# Changing a minibinder against an NtrC family response regulator

The target is a DNA-binding NtrC family response regulator from Alphaproteobacteria.

Target sequence: MMIDGKRILVVEDEFIVAAMLCDTLEDNGAVPLGPVGRVAEGLTVIAQGGIDAAVLDWNLAGEPGTPLAEALAERGIPFVIATGYGSVEAPFADRPILGKPYISANLIEKLSALF

Starting binder sequence: PSPRFREMHRRFWALDQRARRGELSPKELISFEWLSGMFFERVRNHYPDIARQVGPAQDFDKLGRILAQQ

The two are predicted to dock like this:
């Protein structure tokens, strides 16, 4: 499994979604980091290092995900963007997008492709 | 079942109660339906005996009663 042993930051503000993401990652041998639900918390975790990839919810309790995407990109950390509606605009429009609603298999496929 | 699973059930149960009272927005209902489907698929995959007792319906009350018997 391409994500086995990978440390994957989960950025999601809703408990149920974050919990399911963590469960899905663990089922596939990955190590979920966080989860974090706010931009400021995410920036702190990113600054600590040790992240192989991230799943980034594009809208965090009304905050845009852009500062987190910038921090991840600056450090060369690949990430998948989860979004409920609309498109992700430049400069992050070229990242893998996981449209809500999604299934666990599509999440794992997108994450695996990062490696 | 894990503490994370039991907490997810509690939150789903609360959302289900709100849905029955007509208290969820259309956007919340769409999310609830999506997440409920994923949750019960997880129940079927990881807890087949519990899934069998709950049956094919997404019955959060019945799930809660079965979990209390564990």

All structures here are computer models, and the effects on binding are predicted from them rather than measured.

## M8->W

What would you expect M8->W, in the binder's first helix, to do to binding strength?

Probably weaken it greatly. In the template, meaning the best design so far and for now the starting one, M8 lies against target F15, A19 and M20. With tryptophan, the binder cannot be placed reliably on the target, which suggests that the rigid ring is too bulky for this site. The change is dropped.

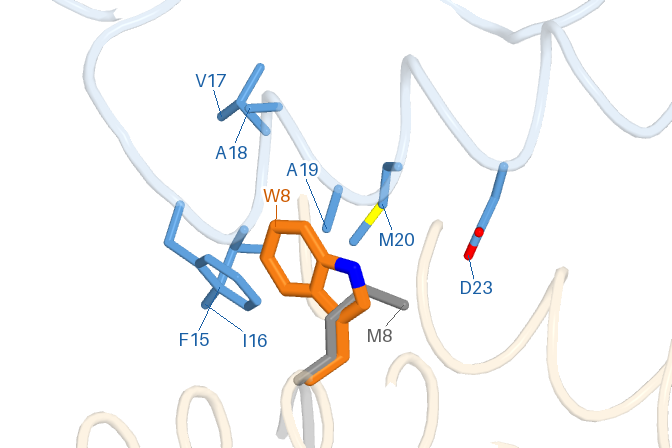
M8->W, overlaid on the template's pose near target F15, A19 and M20, with the old side chain gray, the new one orange and target residues blue. In every panel, a dashed line is a polar contact in that particular model; only those that persist from model to model count as bonds in the text.

## W34->Y/H46->R

If we make W34->Y/H46->R in the second helix, do we lose predicted affinity?

No, it is roughly kept. Like tryptophan, tyrosine touches target P101 and Y102 and hydrogen-bonds to the Y102 backbone. It gives up target K100 but reaches I103, bonding to that backbone too. Arginine replaces a hydrogen bond to target D27 with salt bridges to D23 and D27. The new contacts bring no net advantage, and the template stays.

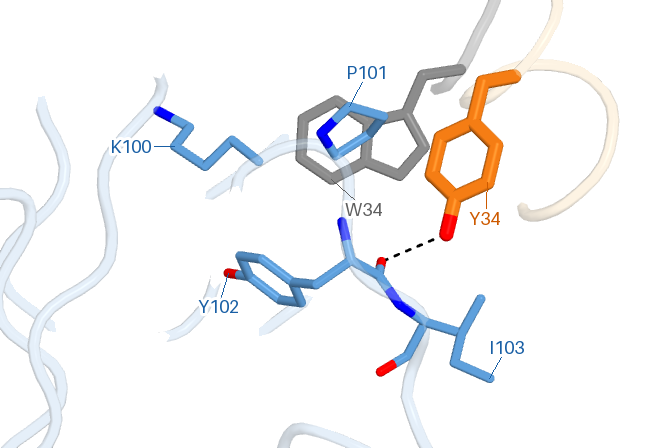
W34->Y beside target K100, P101, Y102 and I103.

## L15->K/R42->M

How does L15->K/R42->M affect the binder's recognition of the target?

Predicted recognition suffers badly. Binder R42, in the second helix, forms salt bridges with target D23 and D27, whereas neutral methionine only rests against D23. In the first helix, L15 grazes target I16, and lysine finds no lasting partner. Lost charge pairing is a likely cause, though this candidate cannot separate the changes. Neither is kept.

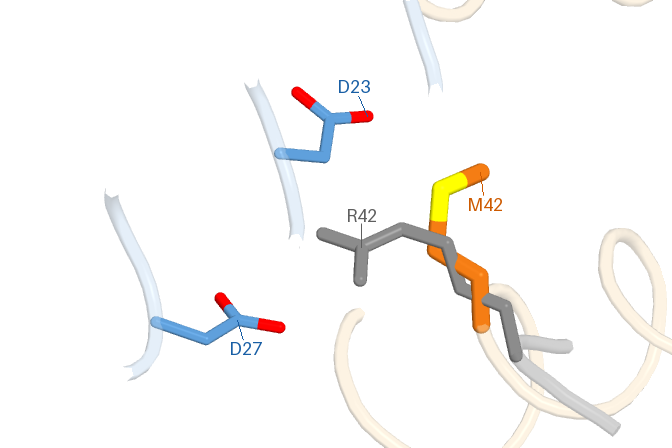
R42->M beside target D23 and D27.

## F12->Y

What should F12->Y, in the first helix, do to binding strength, if anything?

Probably weaken it sharply. Either ring touches target I16 and M20, but the surroundings shift: binder R4, E7 and R11 lose their packing on target A19, F15 and I16, respectively. Gains elsewhere, including a hydrogen bond from binder S31 to target E14, do not compensate. The added hydroxyl may sit poorly on this nonpolar surface. The template is unchanged.

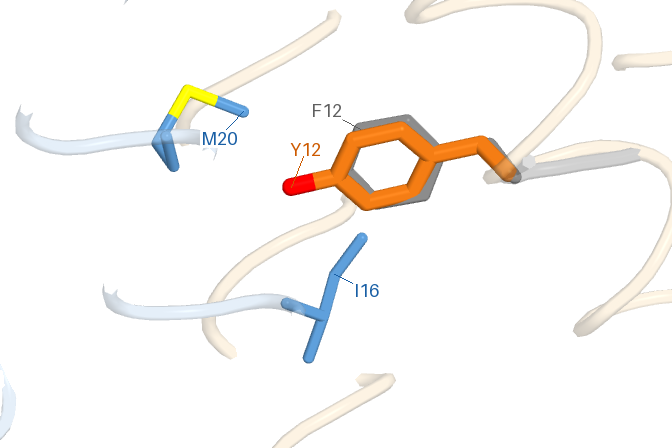
F12->Y near target I16 and M20, with the old binder overlaid on the new pose.

## R4->L/E7->W

Does making R4->L/E7->W cost predicted affinity?

Yes, it falls steeply, and the model finds no convincing bound arrangement. Early in the template's first helix, R4 touches target A19 and forms salt bridges with D23 and E26, while E7 leans on target F15. Removing the positive charge, adding a bulky ring, or both could be responsible. The candidate is discarded.

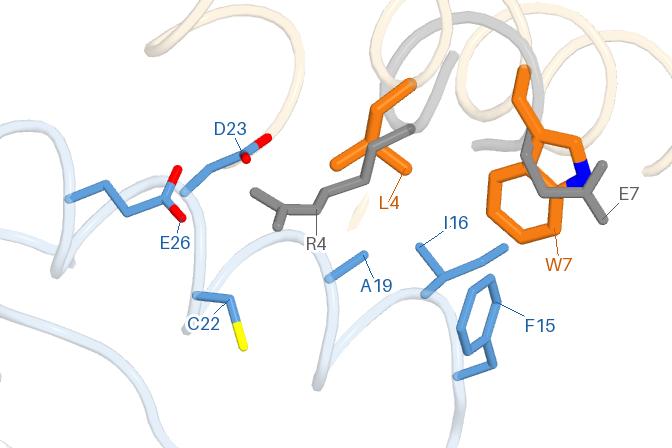
R4->L/E7->W near target F15, A19, D23 and E26.

## E7->D

Can you work out the effect of E7->D on recognition?

Recognition is predicted to suffer greatly. Aspartate keeps the charge but is a methylene shorter, and it only brushes target F15, where glutamate makes fuller contact. Binder R4 also leaves target A19, although binder H46 gains packing on target D27. Reach seems to matter here, and E7 stays.

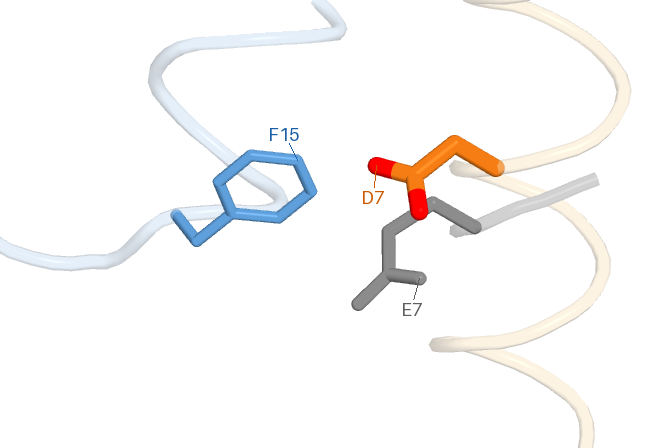
E7->D beside target F15.

## H46->L

What do you expect of binding strength after H46->L?

It probably weakens. Leucine cannot reproduce histidine's hydrogen bond to target D27 and hardly meets that residue. The binder's first helix also rearranges its contacts, losing some packing on target F15, I16 and A19 while gaining others, such as a salt bridge from R4 to target D27. A polar side chain appears better suited to this acidic neighbour, and H46 is retained.

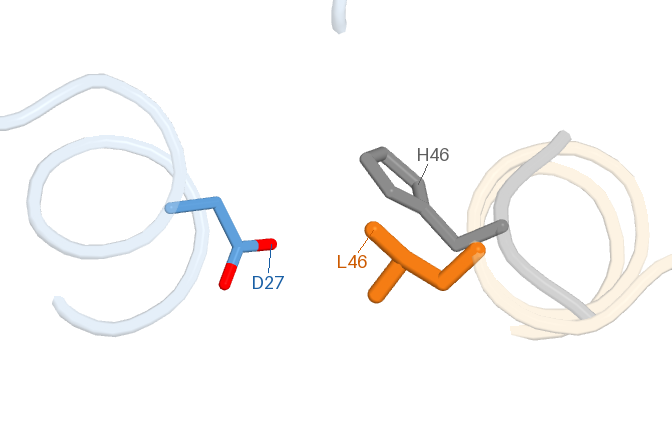
H46->L beside target D27, with the old binder overlaid on the new pose.

## R11->Q

If we make R11->Q in the first helix, do we lose predicted affinity?

No, we gain it. Glutamine lies against target F15 and I16 just as arginine does, so the contacts do not explain the gain. Arginine has no salt bridge to lose here, which may be why its charge is dispensable. This candidate becomes the template.

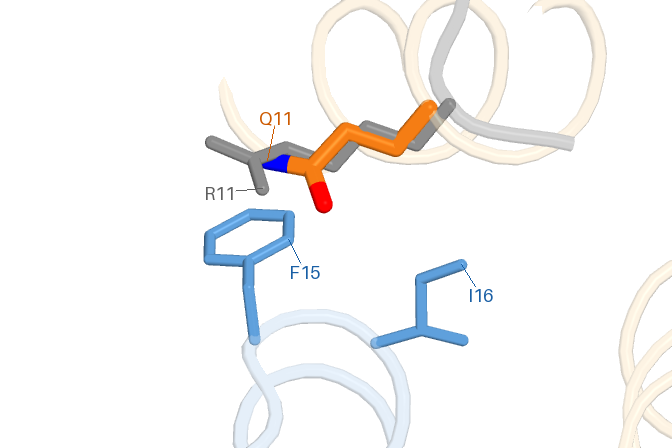
R11->Q beside target F15 and I16.

## F12->L

What happens to recognition with F12->L?

Predicted recognition improves. Leucine keeps the contact with target I16 and lets go of M20. Elsewhere, binder W34 gains target V17, and binder M8 loses target F15. A smaller hydrophobic side chain may let the helices settle more comfortably on the target. L12 joins Q11 in the template.

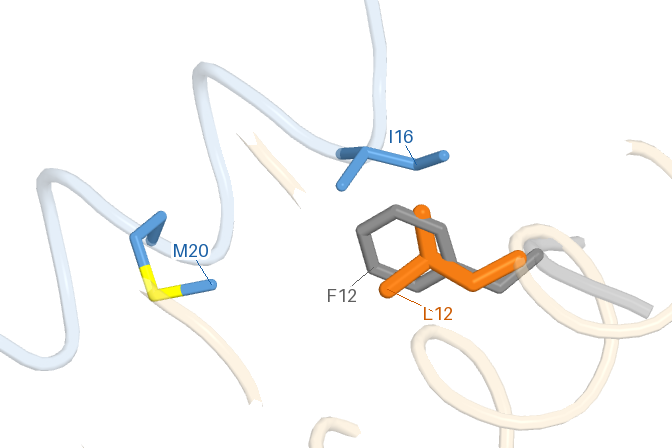
F12->L beside target I16 and M20.

## M38->Q

What would you expect M38->Q, in the second helix, to do to binding strength?

Probably next to nothing. Glutamine is similar to methionine in length and still rests on target M20. The position apparently tolerates a polar tip when that contact survives. With no clear gain, the template keeps M38.

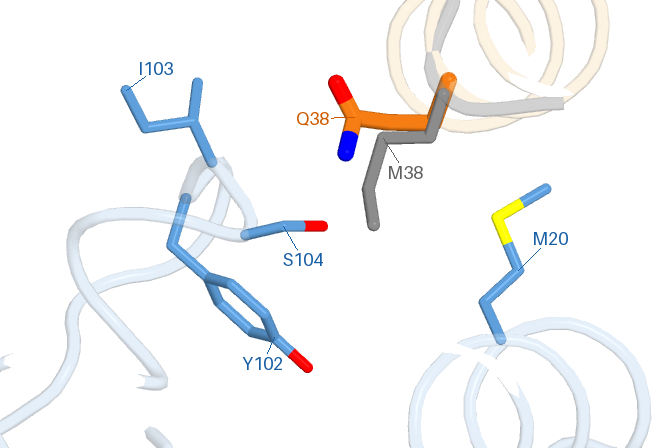
M38->Q near target M20, Y102, I103 and S104.

## Q11->R/S36->A

Do we give up predicted affinity with Q11->R/S36->A?

No, it stays about level. The restored arginine touches target F15 and I16 as glutamine does, and position 36, in the second helix, has no stable target contact in either form. Glutamine's earlier advantage does not show here, perhaps because L12 is now present or because S36->A offsets it. Neither change is adopted.

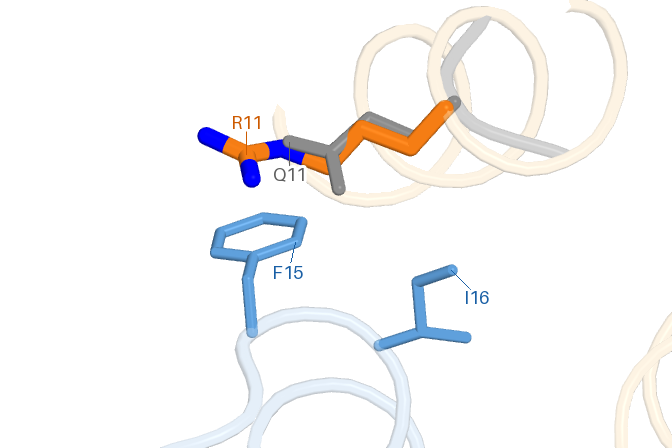
Q11->R beside target F15 and I16.

## R42->N

How well does the binder recognise the target after R42->N?

Far less well, by prediction. Asparagine hydrogen-bonds to target D23, but the packing on D23 and the salt bridges to D23 and D27 are gone. This isolated change suggests that polarity alone cannot replace arginine's length and positive charge. R42 stays.

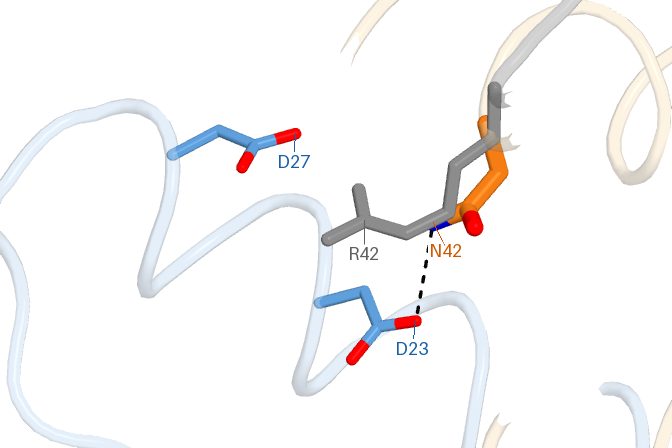
R42->N beside target D23 and D27.

## M8->L

What, if anything, should M8->L do to binding strength?

Probably weaken it. Leucine keeps target A19 and M20 and adds I16, while binder L35 picks up target M20. Those contacts do not account for the decline, though a branched side chain may fit less easily than flexible methionine. The template keeps M8.

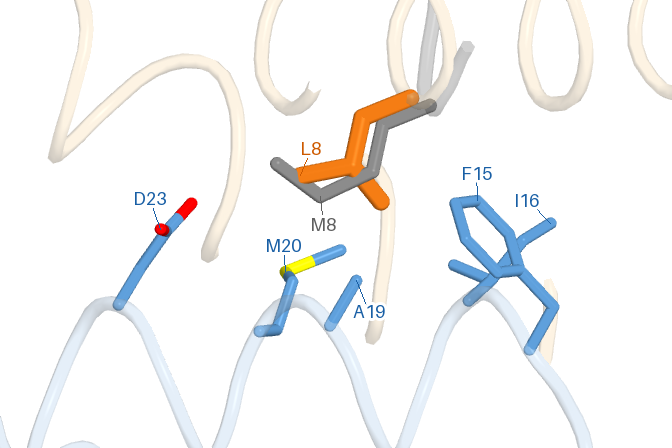
M8->L among target F15, I16, A19, M20 and D23.

## M8->V/W34->I

If we make M8->V/W34->I, does predicted affinity fall?

Yes, by a wide margin. The short valine touches target F15 instead of A19 and M20. Isoleucine retains only target P101, giving up V17, K100 and Y102 along with the hydrogen bond to the Y102 backbone. Both sites lose contacts, so the blame cannot be assigned to either alone. Both changes are dropped.

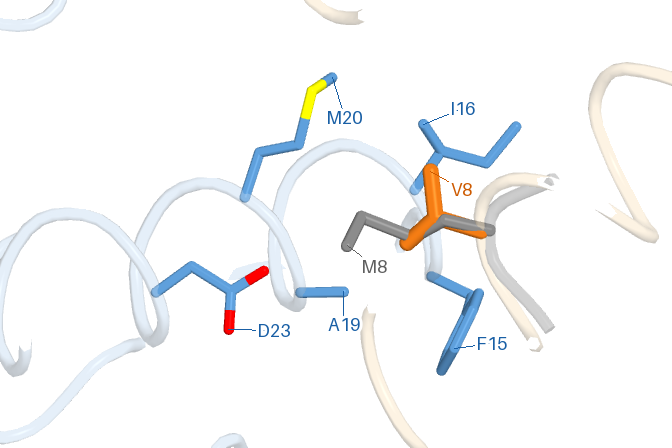
M8->V among target F15, I16, A19, M20 and D23.

## Q11->I/L12->M

Can you say what Q11->I/L12->M does to recognition?

Modelled recognition suffers severely. Position 11 still meets target F15 and I16, and position 12 still meets I16. Farther away, binder W34 and L35 both lose target V17, while binder M8 gains target I16 and L35 gains target M20. The new shapes may alter how the second helix sits, but their separate effects are unknown. The template stands.

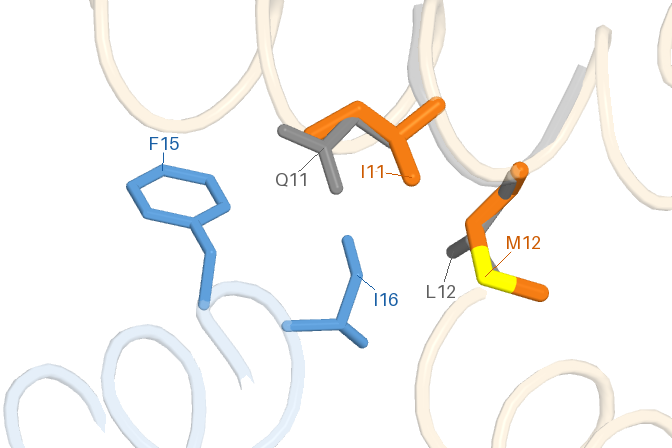
Q11->I/L12->M beside target F15 and I16.

## G64->A

How would you expect binding strength to respond to G64->A?

Probably hardly at all. This position, in the binder's fourth helix, makes no lasting contact with the target before or after. Alanine generally favors a helix more than glycine does, but no benefit shows here, and G64 remains.

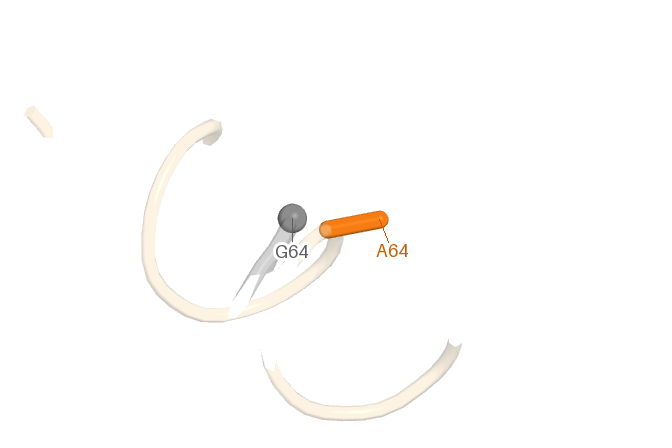
G64->A, with no target residue near enough to draw.

## Q11->R/I30->V

Does Q11->R/I30->V cost us predicted affinity?

No, it is essentially kept. Arginine again covers target F15 and I16, and neither residue at position 30, in the second helix, steadily engages the target. This is further evidence that arginine is acceptable at position 11 in this template, though it again comes with another change. The candidate is not carried forward.

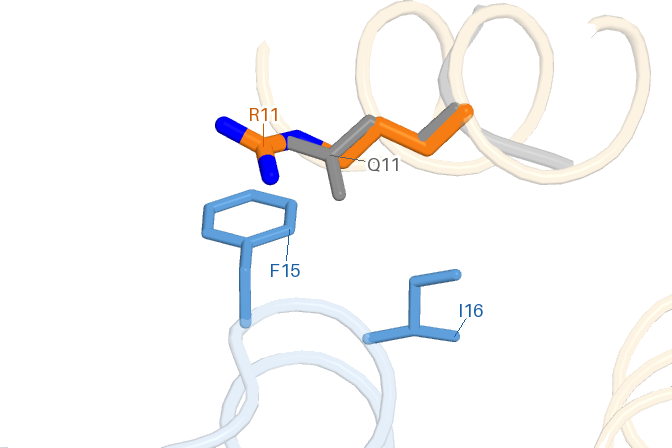
Q11->R next to target F15 and I16.

## R42->A

What is the effect of R42->A on recognition?

Predicted recognition suffers heavily. Alanine is too short to keep any regular contact with the target and has no charge to pair with its D23 and D27. As with methionine and asparagine, losing these salt bridges accompanies a large decline, which points to them as the cause. R42 is retained.

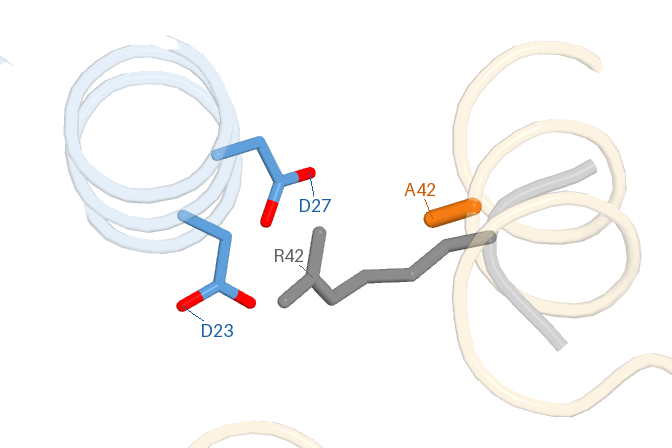
R42->A beside target D23 and D27.

## E33->N/M38->V

What would you expect E33->N/M38->V to do to binding strength?

Probably strengthen it. Valine preserves the contact with target M20, although neighbouring binder F39 loses its own. Position 33, also in the second helix, has no persistent target contact either way. A compact residue at 38 may fit better, or removing a negative charge may help against an acidic target surface, but the contacts do not settle the matter. Both changes enter the template.

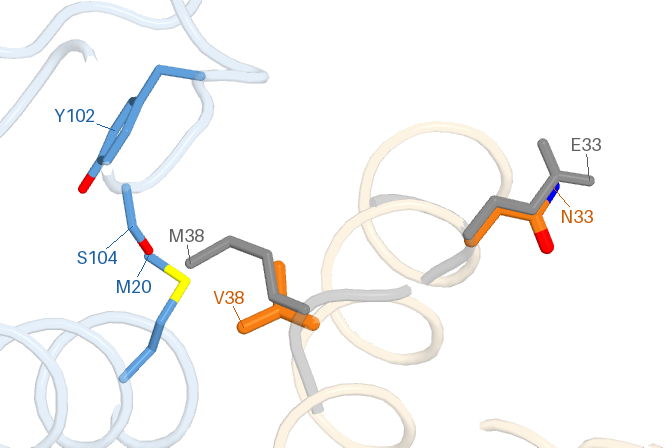
E33->N/M38->V with target M20, Y102 and S104.

## R11->Q/F12->L/E33->N/M38->V

The best design overall combines these changes. It is predicted to bind far better than the starting design, and its interface is modelled with confidence.

Final binder sequence: PSPRFREMHRQLWALDQRARRGELSPKELISFNWLSGVFFERVRNHYPDIARQVGPAQDFDKLGRILAQQ

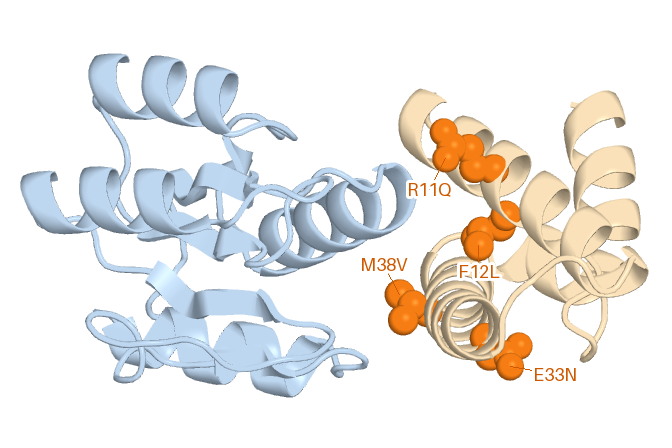
The whole final complex, with the target pale blue, the binder pale orange and the side chains that differ from the start as orange spheres.

The predictions favor a binder that covers the target's nonpolar helical patch of F15, I16, V17, A19 and M20 and pairs with the nearby acids D23, E26 and D27. Long, positive side chains suit those acids. The evidence is strongest for binder R42, while R4 makes similar salt bridges but is changed only alongside E7. At binder position 46, histidine fares better than leucine, although it is not among the final design's main contacts.

On the nonpolar patch, fit appears to count for more than bulk. The favored binder has glutamate's reach at 7, flexible methionine at 8, glutamine or possibly arginine at 11, and leucine at 12, with the unvaried L35 against target I16 and V17. Position 38 keeps its contact as methionine, glutamine or valine, and the best design pairs valine with N33. At 34, an aromatic residue that hydrogen-bonds to the target's Y102 backbone seems to suit the K100 to Y102 loop.

The predictions argue against neutral residues at binder position 42, bulky or branched ones at 8, a shorter acid at 7, tyrosine at 12, and the combination of I11 with M12.